# Tuning a minibinder against a Porphyromonas peptidase domain

The target was an S24/S26A/S26B/S26C peptidase domain-containing protein from an unclassified Porphyromonas, possibly just one domain of it. Its site combined an N-terminal strand, the helix after it, and nearby strands and loops.

Target sequence: MDTRLCRVLVLDNEVFFAQILKELETGKRVTIFAKGWSMLPMIWQERDTLLLAPLSVDSISLGRIVLVKLSDKRYVIHRIVKMDGEQLTLRGDGNPYQIELCTKSQVLAELVGVKRNGKMMMRGSKRWAIFEHLWPRHPLLRRALLRIYRRLNSISL

Starting 64-residue minibinder: QYILRFSEKNGYLVNKRIEDKGDYKILYLTVKDKFDKDPYQYRFEIPKEKFNEKIHGFFKFLDA

The predicted pose of the binder on its target:
Amino acid sequence: MDTRLCRVLVLDNEVFFAQILKELETGKRVTIFAKGWSMLPMIWQERDTLLLAPLSVDSISLGRIVLVKLSDKRYVIHRIVKMDGEQLTLRGDGNPYQIELCTKSQVLAELVGVKRNGKMMMRGSKRWAIFEHLWPRHPLLRRALLRIYRRLNSISL
Amino acid sequence: QYILRFSEKNGYLVNKRIEDKGDYKILYLTVKDKFDKDPYQYRFEIPKEKFNEKIHGFFKFLDA
Repeated sequence: MDTRLCRVLVLDNEVFFAQILKELETGKRVTIFAKGWSMLPMIWQERDTLLLAPLSVDSISLGRIVLVKLSDKRYVIHRIVKMDGEQLTLRGDGNPYQIELCTKSQVLAELVGVKRNGKMMMRGSKRWAIFEHLWPRHPLLRRALLRIYRRLNSISL
Repeated sequence: QYILRFSEKNGYLVNKRIEDKGDYKILYLTVKDKFDKDPYQYRFEIPKEKFNEKIHGFFKFLDA
């Protein structure tokens, strides 16, 4: 067996998230490993851990980042970019075009912190606000900035 | 599937333990970030039909 594979645990998504949700139901915040590149530049796969919190009265709001189980059974942690009654539009910060549609009832938790190299960036901080308010929404501009960002940081997709 | 890759960047594995409860097994993982004083723990209940060879190998290899 490859020794690098022995540092890796692979779980069924439903096994993993069932336990995460059970812990959130007790009112506890839960730490998970960042997976994927869909929230670049804010979140880095394999460098960041994510702090999830139970939903609060303000969790389902424009600009907040939420854990959602989509109707196609995928779990995503993406930003709420549009709200229309009970319907939410989600988009990953690393997605120039792709969106997801869900309802408020599909929201499972809120992302309230991102940790990298021992430094925690909490929701409400100045750095968090930069990602929330200043990361471009225009698809072509976002695509261009992401391409530059990936090249400067040697990120291959 | 969900992948937990332990490293200095994500947190390294300090301890692992498994309990057999018959119909399911409980995995206890203790993970520590080199910058934090306190470790954090994961607890996963895995139905025995989902306890596959990859999970088994993970525990056998890291004991060696």

All structures and binding changes came from a computational model, and none was measured. Each mutant was built on, and compared with, the best design so far, called the working design.

## 1. K9L/E45D

Binder Lys9 lay against the like-charged target Arg47, while binder Glu45 formed a salt bridge with target Lys22. Carrying K9L/E45D, the binder was predicted to bind about as well as the starting design, which was retained.

The leucine still touched target Arg47, and the shorter aspartate gave up the bridge to rest on target Gln19. Removing a repulsion may have offset losing an attraction.

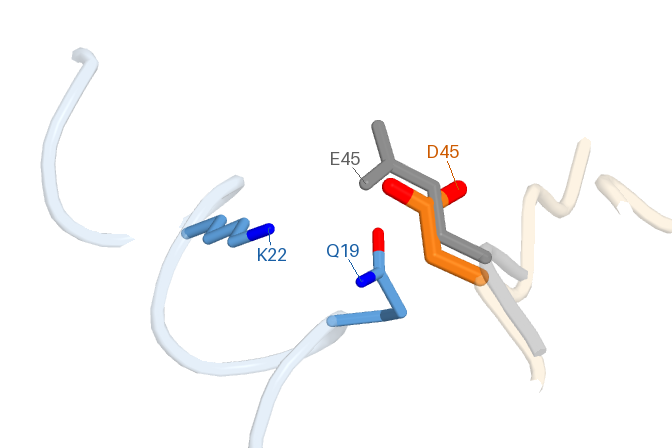
E45D is shown with the old side chain in gray, the new one in orange, and target Gln19 and Lys22 in blue. The close-ups each come from a single predicted structure, whose polar contacts are dashed; only those that persist from model to model count as bonds in the text.

## 2. N15T/K16Y

Binder Asn15 and Lys16, in the second strand, had no steady target contacts. According to the prediction, N15T/K16Y bound better, and it became the working design.

The pose shifted. The threonine packed against target Thr3 and Arg4, and the tyrosine against target Arg4, Leu5 and Cys6. Backbone hydrogen bonds joined binder Tyr16 to target Arg4 and binder Val14 to target Cys6. Threonine and tyrosine both favor strands, so together they probably encouraged this new pairing.

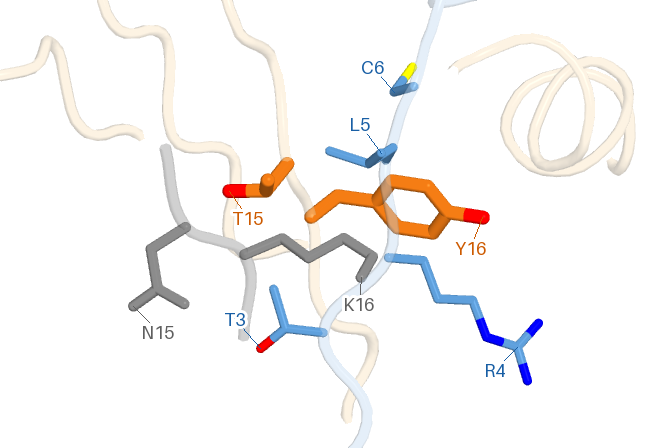
K16Y and N15T are shown with target Thr3, Arg4, Leu5 and Cys6.

## 3. L4Y/F51W

Binder Leu4 paired its backbone with target Leu9 and touched target Phe33 and Lys35; binder Phe51 had no steady contact. Scoring L4Y/F51W suggested poorer predicted binding, so it was dropped.

The tyrosine kept the pairing and packed against target Phe16 and Phe33, while the tryptophan stayed unengaged. Binder Lys50 lost its salt bridge to target Asp12, perhaps because the bulkier neighbor disturbed the binder's helix.

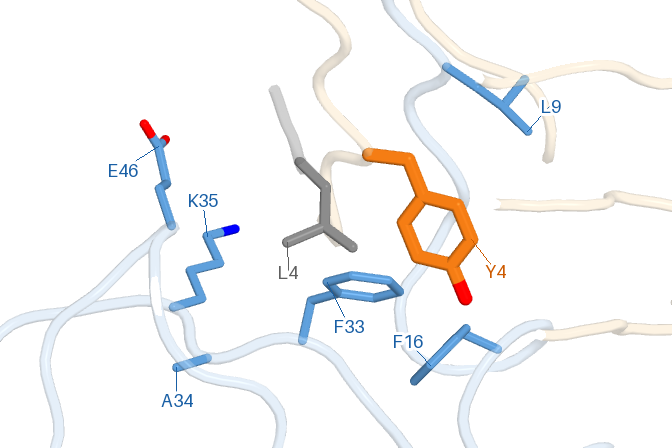
L4Y is shown with target Leu9, Phe16, Phe33 and Lys35.

## 4. L4Y/F59Y

Binder Leu4, which paired with target Leu9, was mutated alongside Phe59, which had no steady contact. Carrying L4Y/F59Y, the binder was predicted to bind far worse and was discarded.

The model could not place it reliably, leaving no contacts to explain the loss.

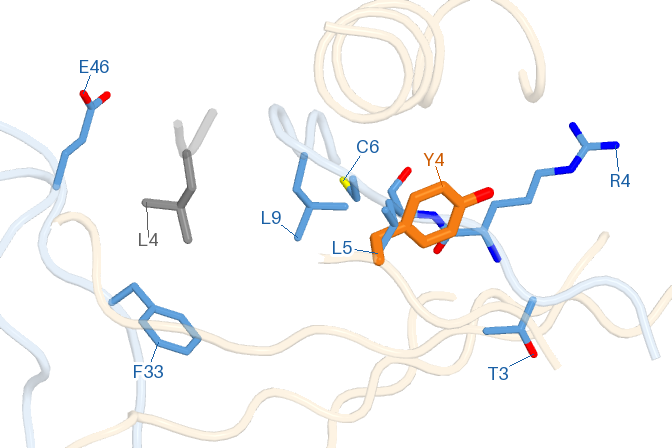
L4Y is overlaid on the earlier pose, with target Leu9, Phe33 and Glu46.

## 5. I3Q/N10T

Binder Ile3 packed against target Val10, and binder Asn10 hydrogen-bonded to the backbone of target Glu46. According to the prediction, I3Q/N10T bound much more weakly, and it was set aside.

No dependable pose emerged. Glutamine lacks isoleucine's strand-favoring branched shape, which may have mattered, but the two mutations could not be separated.

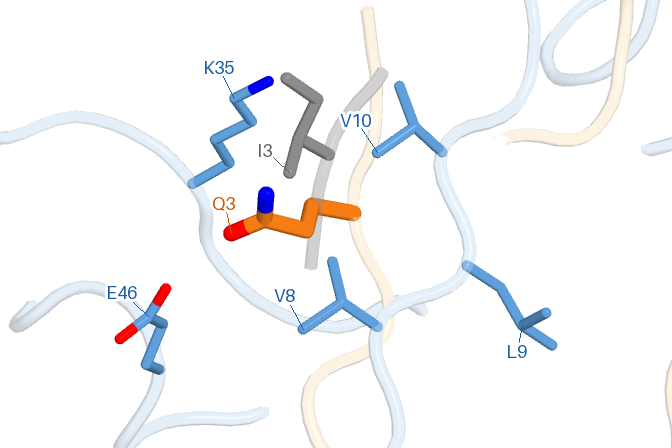
I3Q is shown with target Val8, Leu9 and Val10.

## 6. V14L/I55Y

Binder Val14 paired with and packed against target Cys6; binder Ile55 only grazed target Val10. Scoring V14L/I55Y suggested little change in predicted binding, and the working design stayed.

The leucine preserved both interactions, as expected of a similar hydrophobic residue, and the tyrosine found no steady partner.

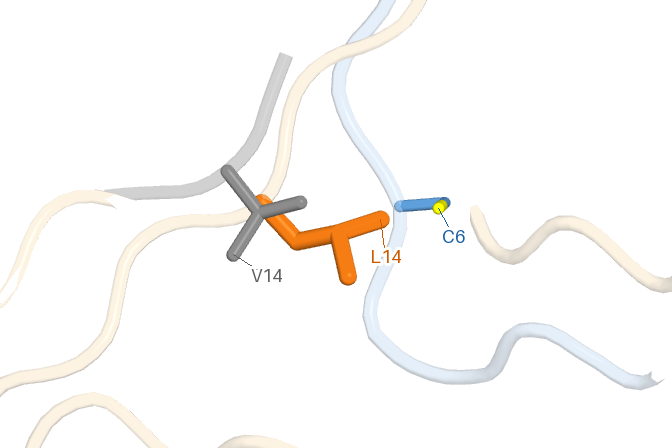
V14L is shown with target Cys6.

## 7. F44L/K50R

Binder Phe44 rested on target Leu11, Phe16 and Gln19, and binder Lys50 formed a salt bridge with target Asp12. Carrying F44L/K50R, the binder was expected to bind far worse, so neither mutation was kept.

Its placement was uncertain. Since arginine preserves the charge, losing the broad aromatic ring was the more plausible cause, though it was not tested alone.

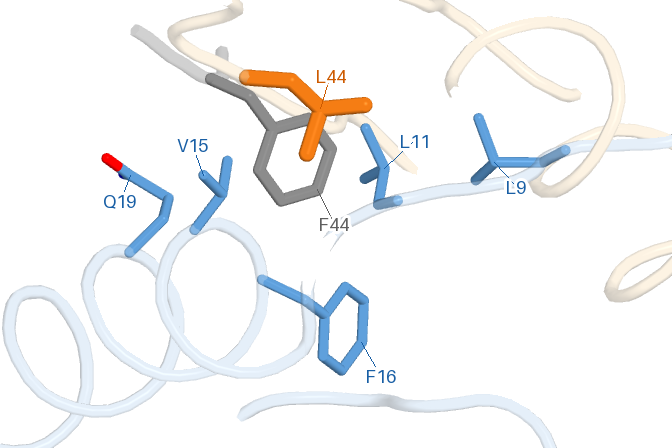
F44L is overlaid on the earlier pose, with target Leu11, Phe16 and Gln19.

## 8. L13V/K54M

Binder Leu13 brushed target Leu5, and binder Lys54 had no steady contact. According to the prediction, L13V/K54M bound much like the working design, which remained in place.

The valine still only skimmed target Leu5. The methionine reached target Leu11, but this added hydrophobic contact apparently brought little net benefit.

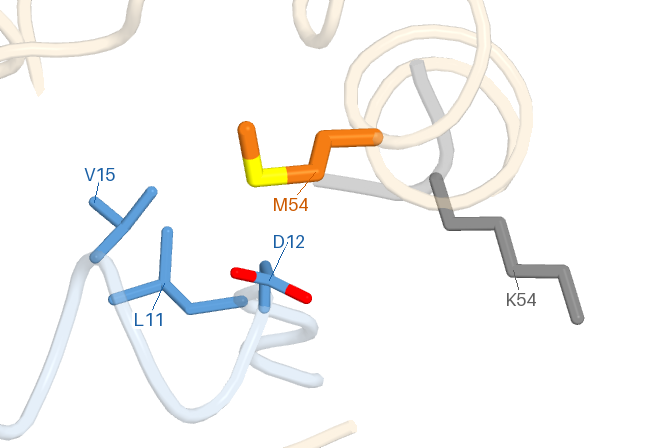
K54M is shown with target Leu11, Asp12 and Val15, the old binder overlaid on the new pose.

## 9. V14L/T15D/Y16H

Binder Val14, Thr15 and Tyr16 lay along target Thr3 to Cys6. Scoring V14L/T15D/Y16H suggested weaker predicted binding, and it was dropped.

The pose shifted and all three positions lost steady contact. V14L had been tolerated in mutant 6, so suspicion fell on aspartate, a poor strand former, and the smaller, more polar histidine.

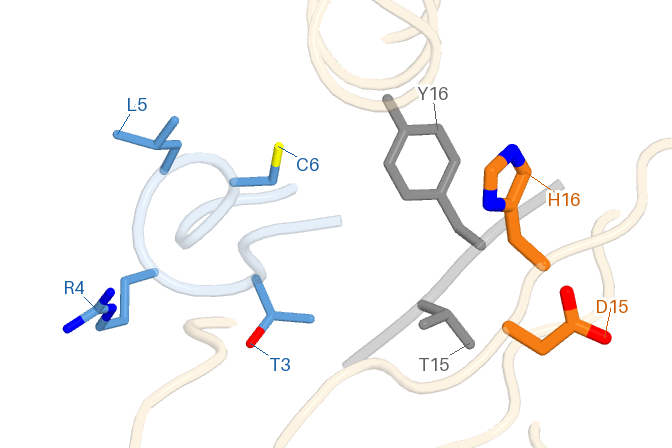
Y16H and T15D are shown with target Thr3, Arg4, Leu5 and Cys6.

## 10. R43Y/K54I/F61L

Binder Arg43 grazed target Gln19, while binder Lys54 and Phe61 had no steady contacts. Carrying R43Y/K54I/F61L, the binder was predicted to bind far worse and was discarded.

No trustworthy pose was found, and the sparse earlier contacts did not explain why.

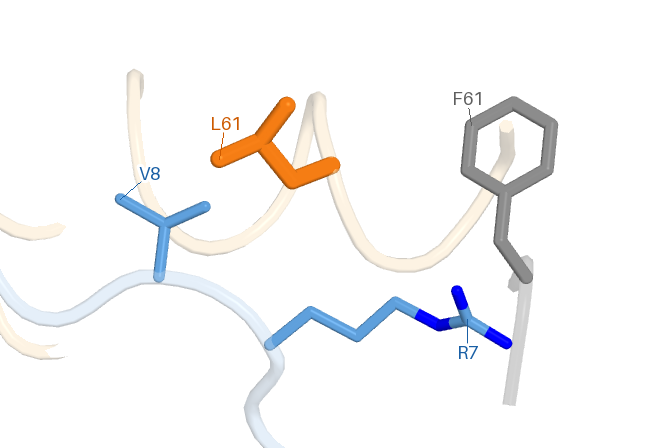
F61L is overlaid on the earlier pose, with target Arg7 and Val8.

## 11. I3T/T15N

Binder Ile3 touched target Val10, and binder Thr15 touched target Thr3 and Arg4. According to the prediction, I3T/T15N bound about as well as the working design, which was retained.

In a shifted pose, the new threonine packed against target Val8 and the asparagine lost contact. Binder Gln1 and Leu4 regained contacts with target Lys35 and Leu9, respectively, which may have compensated.

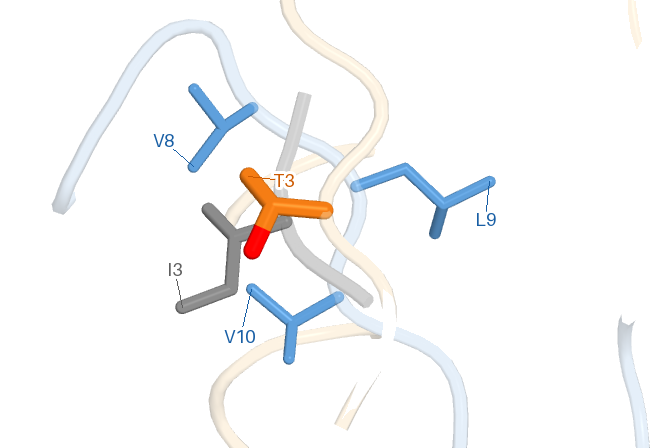
I3T is shown with target Val8, Leu9 and Val10.

## 12. E45Y/I46W/F58L

Binder Glu45 and Ile46 skimmed target Val15, the isoleucine also brushing target Leu11; binder Phe58 packed against target Val8. Scoring E45Y/I46W/F58L suggested a large drop in predicted binding, so it was set aside.

The model settled on no reliable arrangement. Two large rings might have crowded the interface or the binder's own fold, but the cause remained unclear.

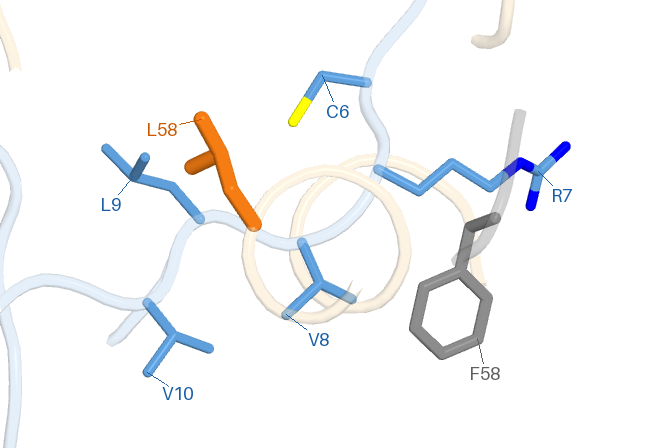
F58L is overlaid on the earlier pose, with target Cys6 through Val10.

## 13. L4Y/F59Y/K60D

Binder Leu4 paired with target Leu9 and touched target Phe33 and Lys35; binder Phe59 and Lys60 had no steady contacts. Carrying L4Y/F59Y/K60D, the binder was predicted to bind better and became the working design.

Binder Tyr4 kept the pairing, packed against target Phe33, Ala34 and Glu46, and hydrogen-bonded to the Glu46 backbone. Binder Tyr59 and Asp60 both grazed target Arg7. Only K60D distinguished this from mutant 4, so it made the difference in this background, plausibly because a negative charge suited the nearby arginine. No salt bridge appeared, however.

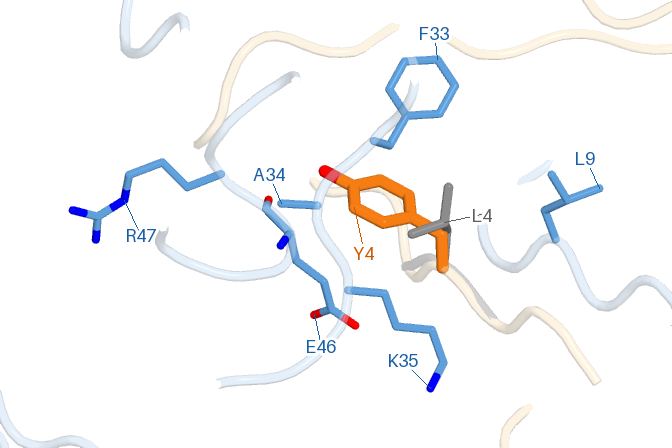
L4Y is shown with target Leu9, Phe33, Ala34 and Glu46.

## 14. Y12T/T15N/I55F

Binder Tyr12 hydrogen-bonded to the backbone of target Arg47 and touched target Thr49. Binder Thr15 lay against target Thr3 to Leu5, and binder Ile55 against target Val10. According to the prediction, Y12T/T15N/I55F bound far worse, and it was dropped.

All three positions disengaged, and binder Val14 lost its pairing with target Cys6. T15N had been tolerated in mutant 11, so the loss probably involved the other mutations or the changed background.

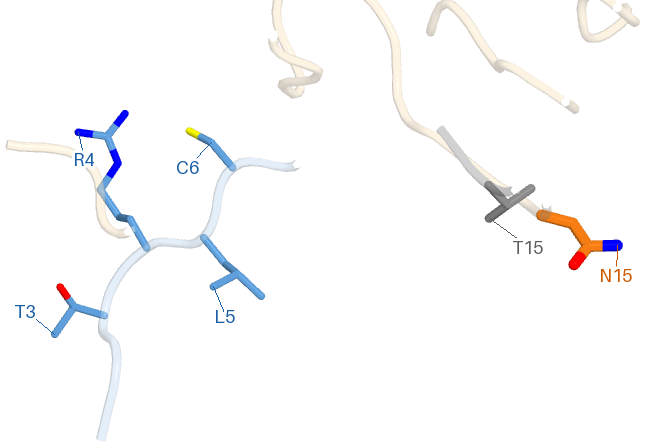
T15N is shown with target Thr3, Arg4, Leu5 and Cys6.

## 15. F6Y/Y16F/K50F

Binder Phe6 paired with target Arg7 and packed against it and target Leu9 and Phe33. Binder Tyr16 covered target Arg4 to Cys6, and binder Lys50 bridged to target Asp12. Scoring F6Y/Y16F/K50F suggested poorer predicted binding, so it was discarded.

Binder Phe16 preserved the tyrosine's contacts, while binder Tyr6 kept its pairing but lost packing against target Arg7. Binder Phe50 touched target Asp12 and Val15 but could form no salt bridge, a plausible cost.

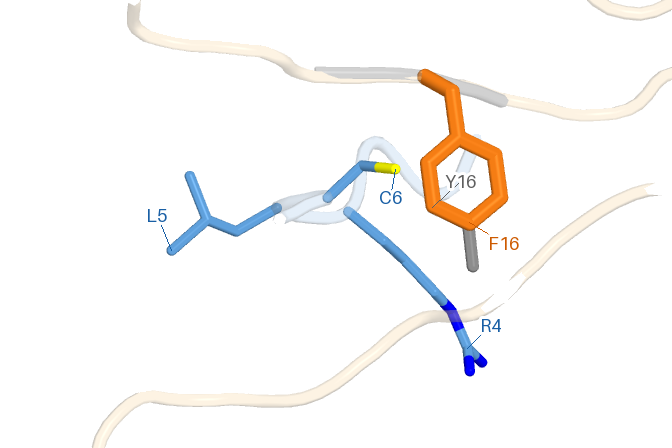
Y16F is shown with target Arg4, Leu5 and Cys6.

## 16. V14L/F35Y

Binder Val14 paired with and touched target Cys6, and binder Phe35 rested on target Asn117 and Gly118. Carrying V14L/F35Y, the binder was predicted to bind better and became the working design.

The longer leucine also reached target Val8, while the tyrosine kept the old ring's contacts. The binder's first strand changed register, its Tyr2 now pairing with target Asn13 and its Tyr4 with target Leu11. This rearrangement may have helped, but neither mutation could be credited alone.

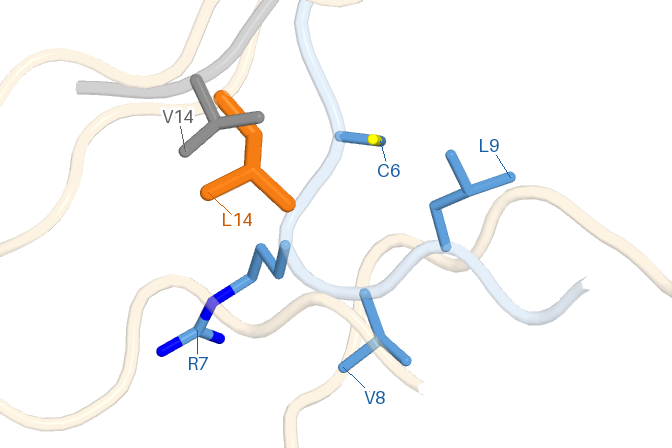
V14L is shown with target Cys6, Arg7, Val8 and Leu9.

## 17. N10T/E53K/I55Y

Binder Asn10 hydrogen-bonded to the backbone of target Glu46, binder Glu53 had no steady contact, and binder Ile55 packed against target Leu11. According to the prediction, N10T/E53K/I55Y bound worse, and it was not kept.

The threonine retained the hydrogen bond, the lysine stayed unengaged, and the tyrosine only brushed target Val10 and Leu11. Binder Tyr4 and Phe6 also lost packing against target Leu11, so looser coverage there was a possible cause.

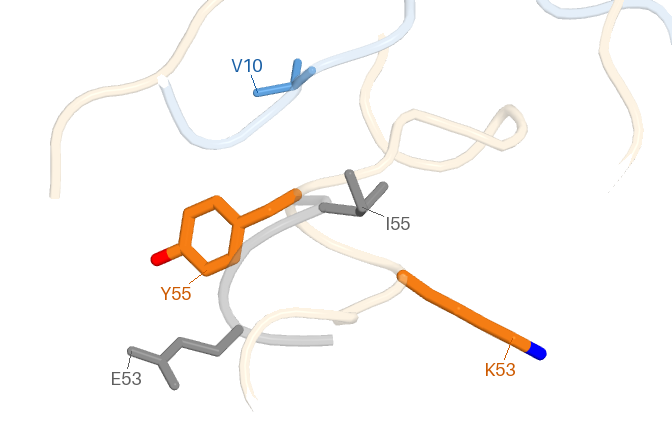
I55Y and E53K are shown with target Val10, the old binder overlaid on the new pose.

## What the predictions favored

Mutant 16 was the best overall, carrying L4Y/V14L/N15T/K16Y/F35Y/F59Y/K60D. It was predicted to bind far better than the starting design, with a confidently modelled interface.

Its sequence: QYIYRFSEKNGYLLTYRIEDKGDYKILYLTVKDKYDKDPYQYRFEIPKEKFNEKIHGFYDFLDA

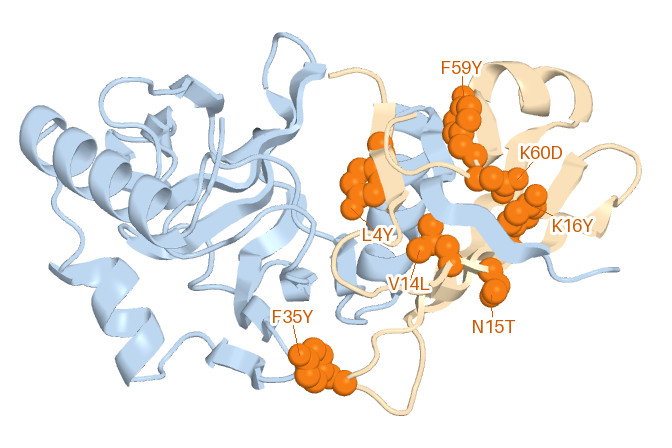
The whole final complex is shown with the target in pale blue, the binder in pale orange and the mutated side chains as orange spheres.

The predictions favored backbone pairing along the target's N-terminal stretch, from Arg4 to Asn13, supplied by the binder's first, second and fifth strands. The second strand was well served by hydrophobic Leu14, strand-forming Thr15 and an aromatic ring at 16.

Binder aromatics at 4, 6, 42 and 44 covered the hydrophobic surface around target Leu11, Phe16 and Phe33, while binder Tyr12 and Tyr40 added packing and hydrogen bonds. Complementary charges completed the interface: binder Arg5, Glu8, Asp36 and Lys54 met target Glu46, Arg7, Lys115 and Asp12, respectively. With Tyr4 and Tyr59 present, the binder was predicted to fare far better with aspartate than lysine at 60.

The predictions argued against combinations that unpaired the binder's second strand, shrank its Tyr12 or Phe44, or left target Asp12 without a positive partner. Aromatics at binder position 55 made little contact. Because mutations always came in groups, these cautions remained inferences about any single position.